# Reshaping a minibinder for a 2Fe-2S domain protein

The target is a 2Fe-2S iron-sulfur cluster binding domain-containing protein from Bacteroidota: MSDVRVYVEEAPGQRRELEAPTDMGLSLMELLKANEYPIQATCGGMALCATCHVEVLAGPALPEPSEDEWAMLDTLPVLHETSRLSCQIRLTPRVDGLVVRLAEVA

The starting design is a helical minibinder of 88 residues: SRERRRRIRRFIRLIIRAGDLILALTVIERGRDRRDKRFIIRVVAELASRRWLRRFARETRRQIRIARSRRLRFFYIFVLRNVLLYLQ

Predicted structure:
């Protein structure tokens, strides 16, 4: 399986391309952490807190959030229509081209 | 496969550079089976400095003490035993 590409918008018009392995059972959160983005991940990716919050700016359609993800997203002080928990986005071929922005943790 | 092994090496190199000991444990845990997990541990041991690997063993011991389930405790013990083989 070839790697897919995910993009992180670090500032308006500035996107960093990350190569994402799709056969290691990893999530977007783990990719971001490995690339030294400031992801808190207090719950270790179990959708028990919203510290891995990202905004999806562009890319392929993702599966809808589970009830657990929605419940945690609802705890956010600022929730966007595009808000997701990065720990709930699996690195599979269907995320190729995904563009995200890290959300502020408040 | 050979491609998967190369991707594992590349990703582990990133984790080691980041200094994220817990993430390394997570990647090992995501291995398909015990043989796959041993391979990932070998990659960590080959790419990390002895100092990094000692820190990794120490963190793994800490996880054994605080593990929330038997499954996790046995997993961390498995990791520790394999890591210690490289630290002799």
């Amino acid at each position: 399986m070839s790697d897919v590409r995910v993009y992180v918008e670090e500032a308006p018009g500035q996107r960093r391309e990350l190569e994402a392995p799709t056969d290691m059972g990893l999530s977007l959160m783990e990719l971001l952490k490995a690339n030294e983005y400031p992801i808190q991940a207090t719950c270790g990716g179990m959708a028990l807190c919203a510290t891995c919050h990202v905004e999806v700016l562009a890319g392929p359609a993702l599966p809808e959030p589970s009830e657990d993800e929605w419940a945690m997203l609802d705890t956010l002080p600022v929730l966007h229509e595009t808000s997701r928990l990065s720990c709930q986005i699996r690195l599979t071929p269907r995320v190729d081209g995904l563009v995200v922005r890290l959300a502020e943790v408040a | 496969s050979r491609e998967r092994r190369r991707r594992i090496r590349r990703f582990i190199r990133l984790i080691i550079r980041a200094g994220d000991l817990i993430l390394a444990l997570t990647v090992i845990e995501r291995g398909r089976d015990r043989r796959d997990k041993r391979f990932i541990i070998r990659v960590v041991a080959e790419l990390a400095s002895r100092r990094w690997l000692r820190r990794f063993a120490r963190e793994t011991r800490r996880q054994i003490r605080i593990a929330r389930s038997r499954r996790l405790r046995f997993f961390y013990i498995f990791v520790l035993r394999n890591v210690l083989l490289y630290l002799q």

The site on the target has a hydrophobic patch formed by Pro21, Met24, Leu26, Leu31 and Ala34. Around it lie acidic residues, including Asp3, Asp23, Glu30 and Glu36, and the basic Lys33 and Arg90. The binder's first helix sets Phe11 on the patch and offers arginines to the acids, while its second helix runs past the target's Glu30.

The structures and outcomes here are a model's predictions, plausible but untested by experiment. Each mutant is built from and compared with the best design so far, called the reference.

## Where the first two helices meet the target

What happens with methionine in place of the binder's Ala18 and phenylalanine in place of Leu23? The mutant ranks far lower. In the reference, Ala18 rests against the target's Glu36, and Leu23 fits among its Glu30, Lys33 and Ala34. The mutant has no reliable docked arrangement. Added bulk may hold the surfaces apart, though either edit could be responsible.

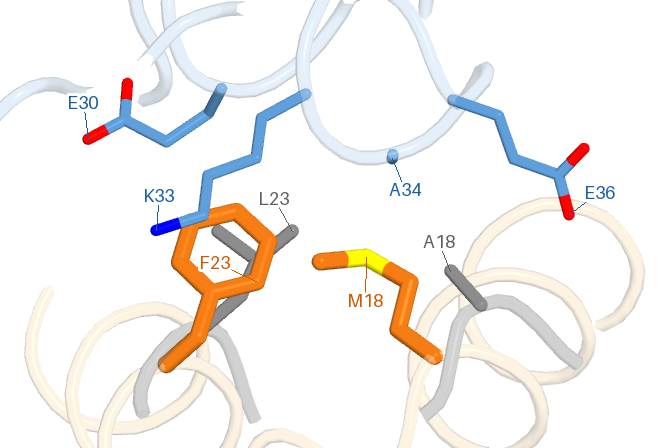
Phenylalanine for Leu23 and methionine for Ala18, with old side chains gray, new ones orange and the target's Glu30, Lys33, Ala34 and Glu36 blue. These views use one predicted model apiece and draw its polar contacts as dashes; the description keeps to bonds found in a majority of the models.

How does asparagine fare in place of Arg30, on the binder's second helix? It brings a predicted gain and becomes the reference. Arginine pairs with the target's Glu30 but sits near its positive Arg90. Asparagine gives up the salt bridge, settles against the target's Gly25 and hydrogen-bonds to the backbone of both Met24 and Gly25. A short, neutral side chain probably fits this loop while avoiding the repulsion.

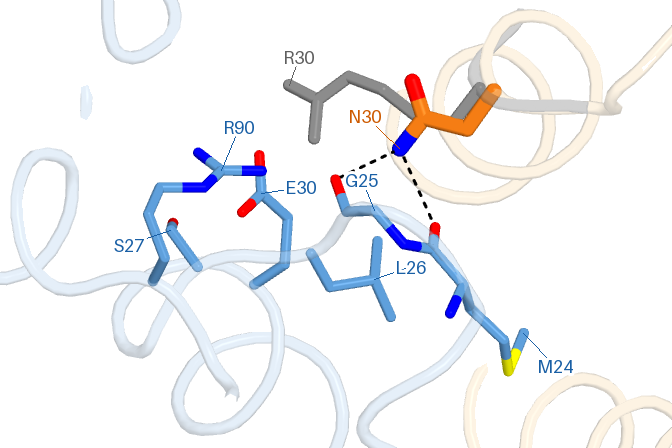
Asparagine for Arg30, with the target's Met24, Gly25, Glu30 and Arg90.

What about threonine in place of Arg7 and leucine in place of Ile8, on the binder's first helix? The predicted loss is large. Arg7 forms salt bridges with the target's Asp3 and Asp23, and Ile8 leans on its Met24, whereas the mutant cannot be placed with confidence. Losing the charge is a plausible cause, but the change of shape at position 8 may also matter.

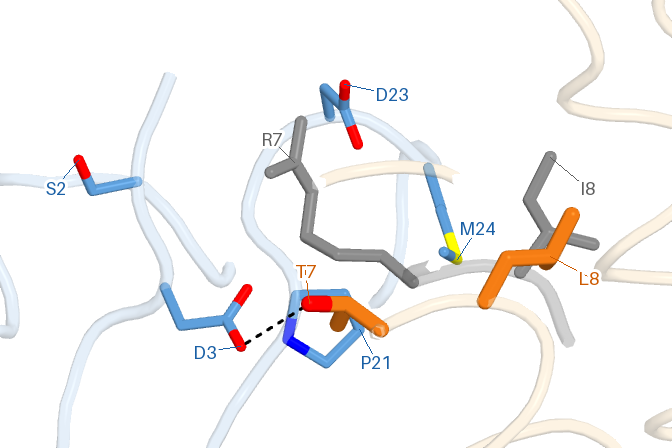
Threonine for Arg7 and leucine for Ile8, with the target's Asp3, Asp23 and Met24.

What if the binder takes arginine in place of Asn30, and isoleucine in place of both Val83 and Leu85? This mutant ranks lower. Arginine again pairs with the target's Glu30 and approaches its Arg90, while the other two positions stay off the interface. Given the earlier single edit, position 30 is the likely cause.

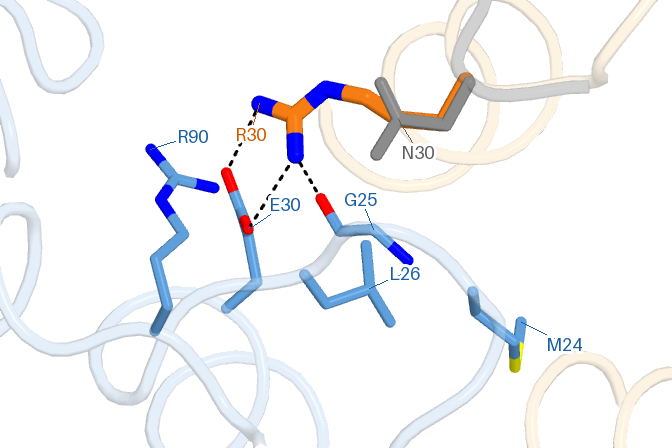
Arginine for Asn30, with the target's Gly25, Glu30 and Arg90.

## Around the target's Met24 and Leu26

What comes of serine in place of the binder's Thr26 and tyrosine in place of Ile40? The pair ranks higher, and both edits carry forward. Threonine only grazes the target's Glu30, whereas serine hydrogen-bonds to it. From the third helix, the larger tyrosine reaches the target's Met24, where isoleucine makes no lasting contact. The binder's Val27 also gains a contact with the target's Leu26, and its Arg4 and Arg10 gain salt bridges. Neither edit can claim the credit alone.

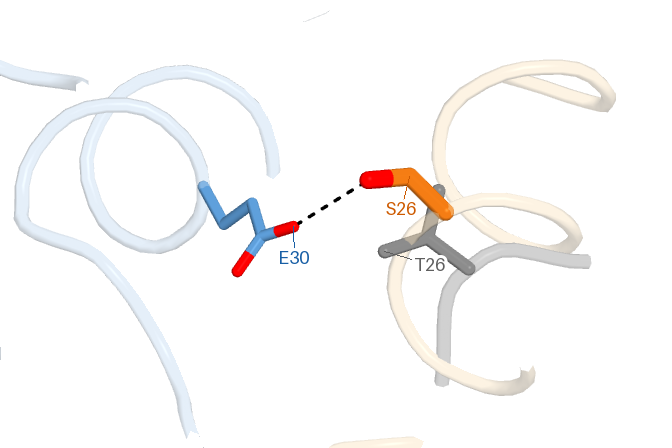
Serine for Thr26, with the target's Glu30.

How does the binder respond to proline in place of Val27? It ranks far lower. Valine lies against the target's Leu26, and with proline no dependable complex emerges. Proline lacks the backbone hydrogen that a helix uses for bonding, so it probably distorts the second helix.

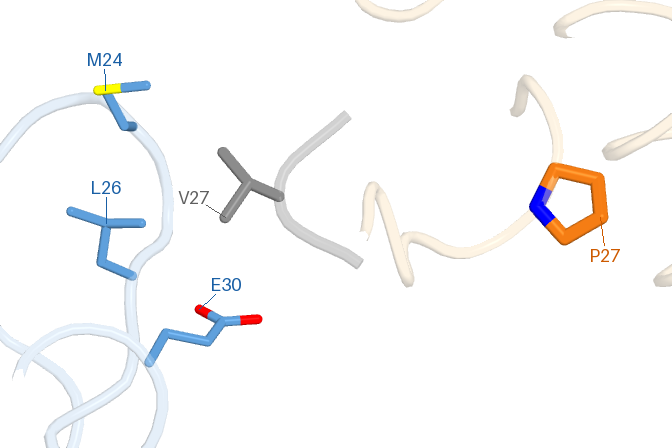
Proline for Val27, laid onto the earlier design's pose, with the target's Met24, Leu26 and Glu30.

And glutamate in place of the binder's Ile8, with leucine in place of Tyr40? Together they give a large predicted loss. Both original residues press on the target's Met24. Glutamate still does, but brings a charge to a greasy side chain, while leucine hardly reaches it. The salt bridge from the binder's Arg4 to the target's Asp23 also disappears. Poorer nonpolar cover for the methionine is a reasonable explanation.

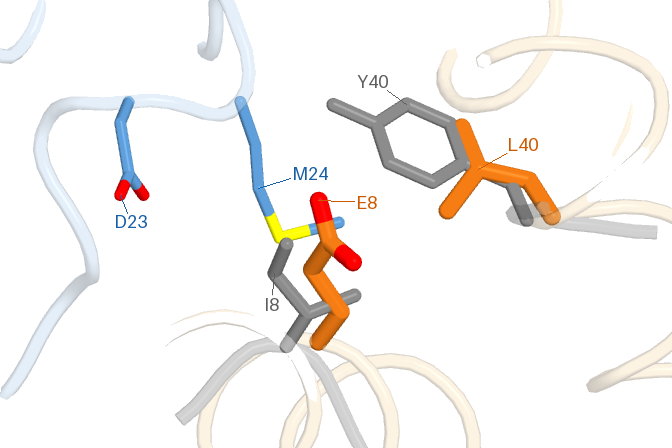
Glutamate for Ile8 and leucine for Tyr40, with the target's Asp23 and Met24.

## Beside the target's Glu30 and Arg90

What follows from methionine in place of the binder's Leu23 and glutamine in place of Arg68? The mutant ranks far lower, and its position on the target becomes uncertain. Arg68 is a loop residue with no steady contact in this reference, so suspicion falls on position 23. Leucine's branched shape may suit the target's Glu30, Lys33 and Ala34 better than a flexible methionine does.

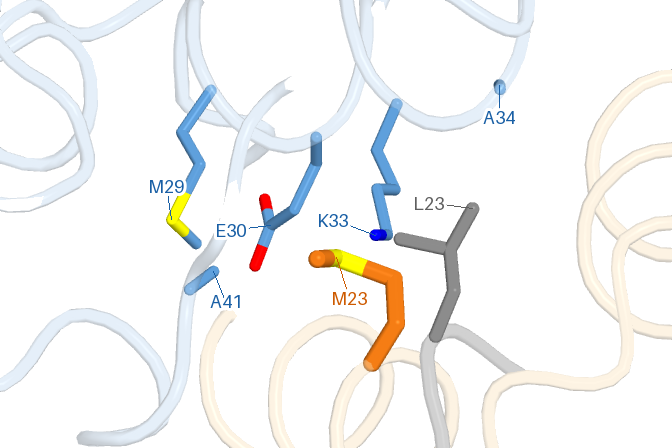
Methionine for Leu23, with the target's Glu30, Lys33 and Ala34.

Suppose the binder has valine in place of Ile15, aspartate in place of Asn30 and leucine in place of Val44: how does it rank? Higher, and all three edits enter the reference. Asparagine's hydrogen bonds to the target's Gly25 and Glu30 give way to a salt bridge with its Arg90, although aspartate also sits near the negative Glu30. Binder position 15 still just brushes the target's Ala34, and position 44 remains out of contact. The new bridge may help, but its contribution is not isolated.

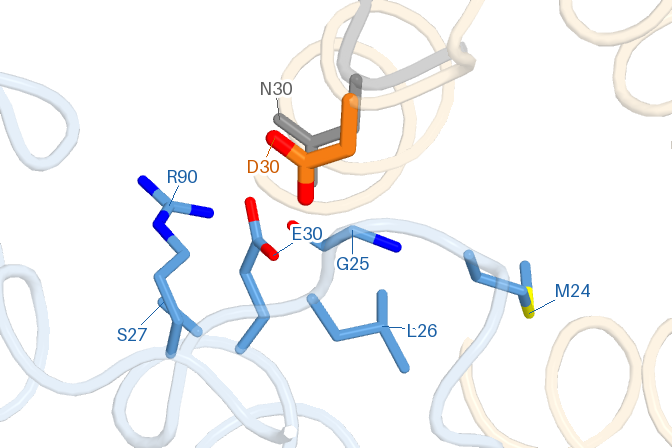
Aspartate for Asn30, with the target's Gly25, Glu30 and Arg90.

What of isoleucine in place of the binder's Leu25, alanine in place of Asp30 and asparagine in place of Asp33? The ranking is about level, so the reference stays. Alanine loses both the attraction to the target's Arg90 and the repulsion from its Glu30, and nestles against its Gly25 and Leu26. These changes may cancel. The other edited positions make no lasting contact.

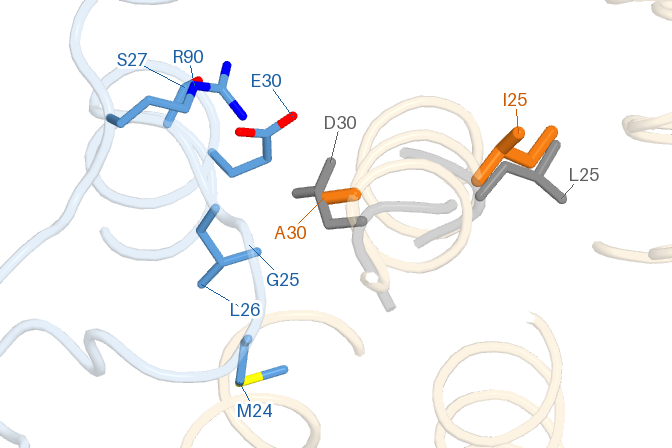
Alanine for Asp30 and isoleucine for Leu25, with the target's Gly25, Leu26, Glu30 and Arg90.

And just alanine in place of the binder's Asp30 with asparagine in place of Asp33? Again there is little predicted change. Alanine sits as before, and in both mutants the binder's Tyr40 gains a hydrogen bond to the backbone of the target's Met24. The edit at position 25 thus looks neutral, and the salt bridge at position 30 replaceable.

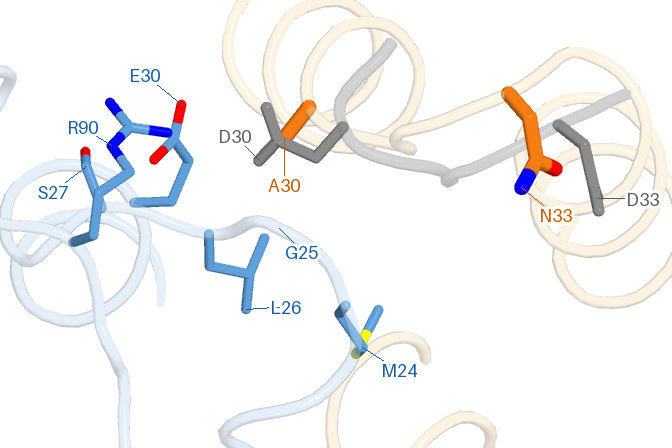
Alanine for Asp30 and asparagine for Asp33, with the target's Met24, Gly25, Leu26 and Arg90.

What does lysine do in place of the binder's Ser26? It ranks about the same and is not kept. Lysine lies against the target's Glu30 without serine's hydrogen bond, and forms no salt bridge despite the opposite charges. That hydrogen bond appears dispensable.

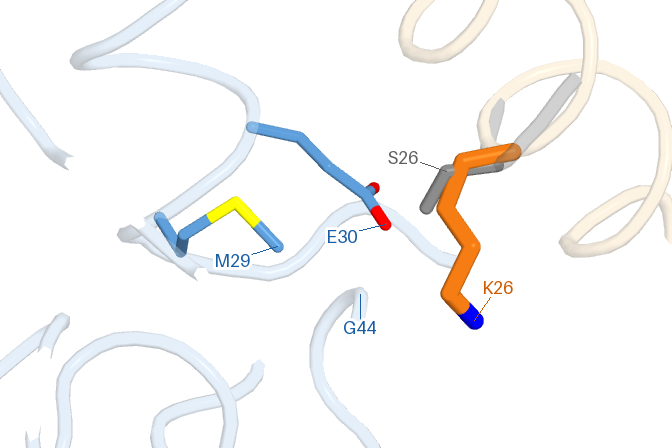
Lysine for Ser26, with the target's Met29, Glu30 and Gly44.

How about leucine in place of the binder's Arg10 and alanine in place of Ser26? The result is a predicted loss. Leucine offers nothing to replace the salt bridge with the target's Asp3, and alanine scarcely reaches its Glu30. Since lysine manages without serine's hydrogen bond, the missing bridge or the thinner packing is the likelier cause.

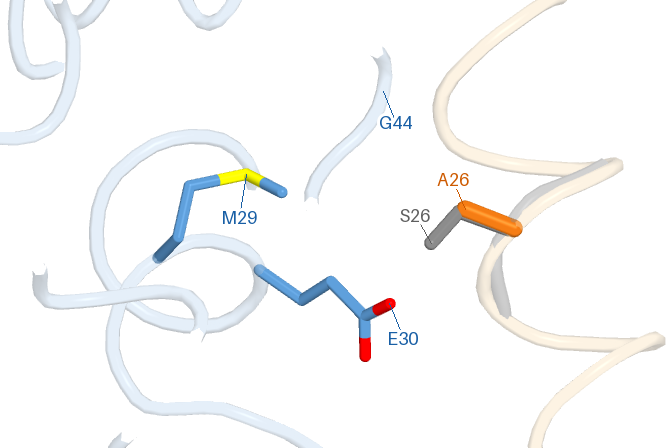
Alanine for Ser26, with the target's Met29, Glu30 and Gly44.

## The acidic rim and the hydrophobic patch

Where does the binder land with lysine in place of Arg7, isoleucine in place of Leu23 and glutamate in place of Arg68? Far lower, with no trustworthy docking. In the reference, Arg7 bridges the target's Asp3 and Asp23, Leu23 sits against its Glu30, Lys33 and Ala34, and Arg68 skims its Leu48. The first two edits preserve charge and hydrophobicity, so exact shape may matter, although the charge reversal cannot be ruled out.

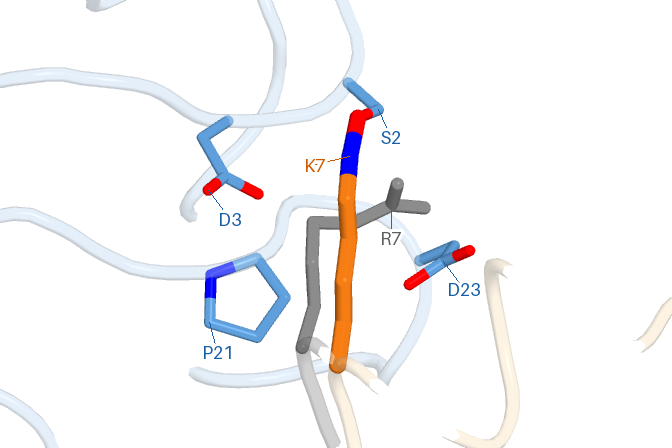
Lysine for Arg7, with the target's Ser2, Asp3, Pro21 and Asp23.

What is the effect of glutamate in place of the binder's Arg55? The ranking hardly moves, and the reference stands. Neither side chain engages the target from this spot on the fourth helix, which probably explains the tolerance.

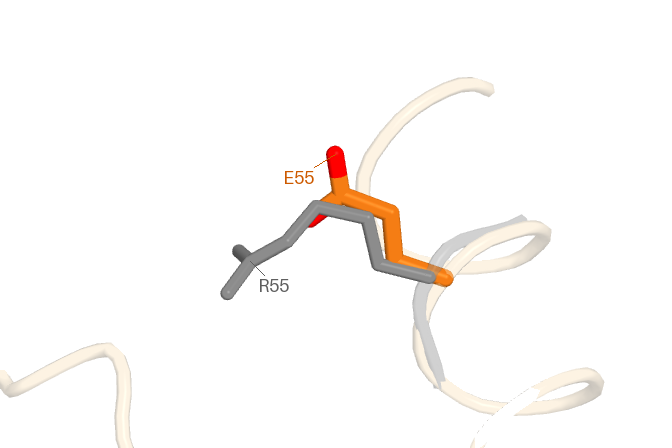
Glutamate for Arg55, with no target residue near enough to draw.

What happens with glutamate in place of the binder's Arg4, and valine in place of both Leu14 and Asp30? A large predicted loss follows. Arginine's salt bridge with the target's Asp23 becomes a meeting of negative charges, and the binder's Phe11 loses touch with the target's Leu31. Position 14 stays marginal, and Val30 meets the same residues as the tolerated alanine. Repulsion at position 4 is therefore the leading suspect.

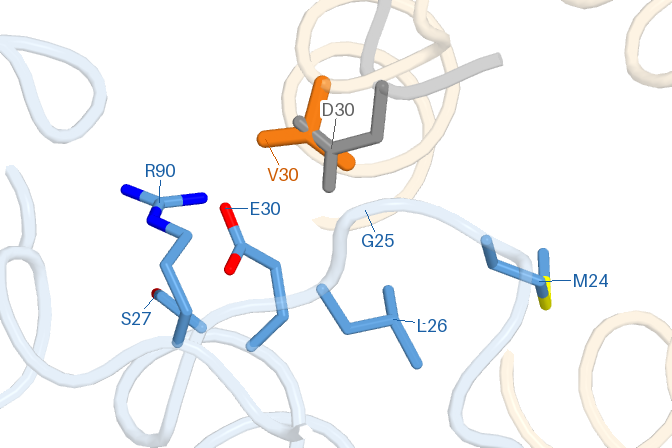
Valine for Asp30, with the target's Gly25, Leu26, Glu30 and Arg90.

How do arginine in place of the binder's Ser26 and valine in place of Arg68 compare? They roughly tie with the reference and are not adopted. Arginine trades serine's hydrogen bond for glancing contact with the target's Glu30 and Gly44, and valine drops a faint contact with its Leu48. Both positions seem permissive.

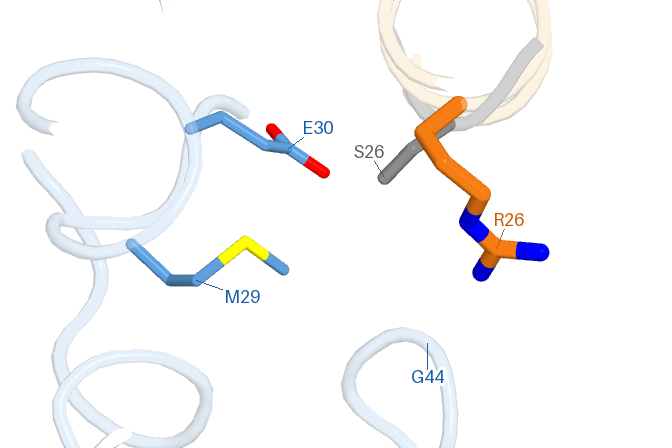
Arginine for Ser26, with the target's Met29, Glu30 and Gly44.

What about methionine in place of the binder's Leu14 and alanine in place of Val27? This mutant ranks far lower and finds no convincing placement. Leu14 only skirts the target's Ala34 and Asn35, while Val27 rests on its Leu26. Alanine may be too small to maintain that contact, though the methionine could contribute too.

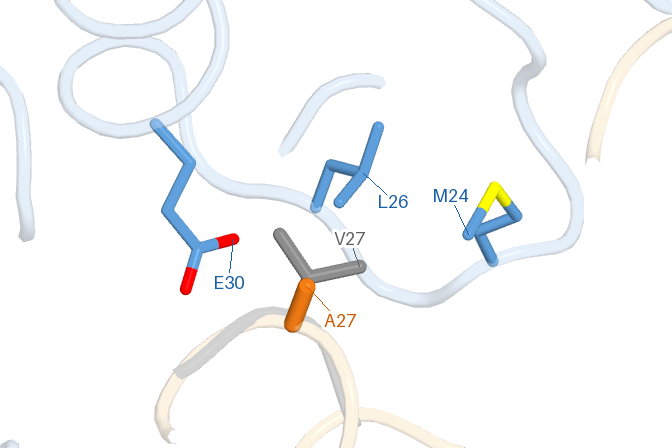
Alanine for Val27, with the target's Met24, Leu26 and Glu30.

## The whole interface

The best design ranks far higher than the start, and carries Val15, Ser26, Asp30, Tyr40 and Leu44: SRERRRRIRRFIRLVIRAGDLILALSVIEDGRDRRDKRFYIRVLAELASRRWLRRFARETRRQIRIARSRRLRFFYIFVLRNVLLYLQ

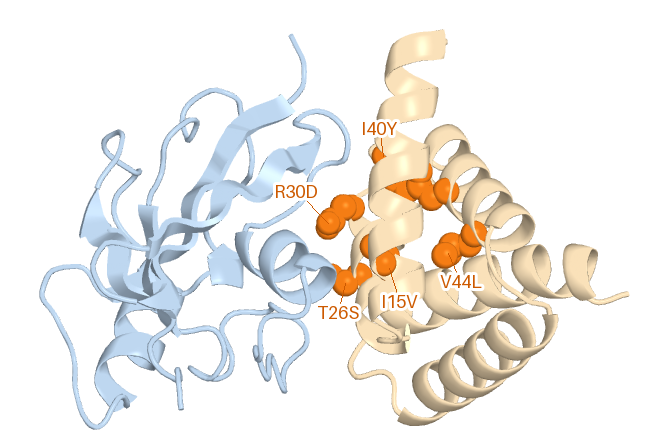
The final complex, with the target pale blue, the binder pale orange and side chains that differ from the start as orange spheres.

The predictions favor a binder that covers the hydrophobic patch with well-fitted nonpolar side chains. Its Phe11, never edited, lies at the centre, while Ile8, Ile12 and Tyr40 meet the target's Met24. They favor keeping valine at binder position 27 and leucine at 23, although that leucine is only ever changed alongside other edits.

Around the patch, the modelled interface uses arginines at binder positions 4, 7 and 10 against the target's Asp3 and Asp23, and aspartate at 20 against its Lys33. Position 30 does best with something small, such as aspartate or alanine, and position 26 accepts serine, lysine or arginine. The predictions argue against arginine at 30 and proline at 27 and, less certainly, against acids at 4 or 8, extra bulk at 18 or 23, and a smaller side chain at 27.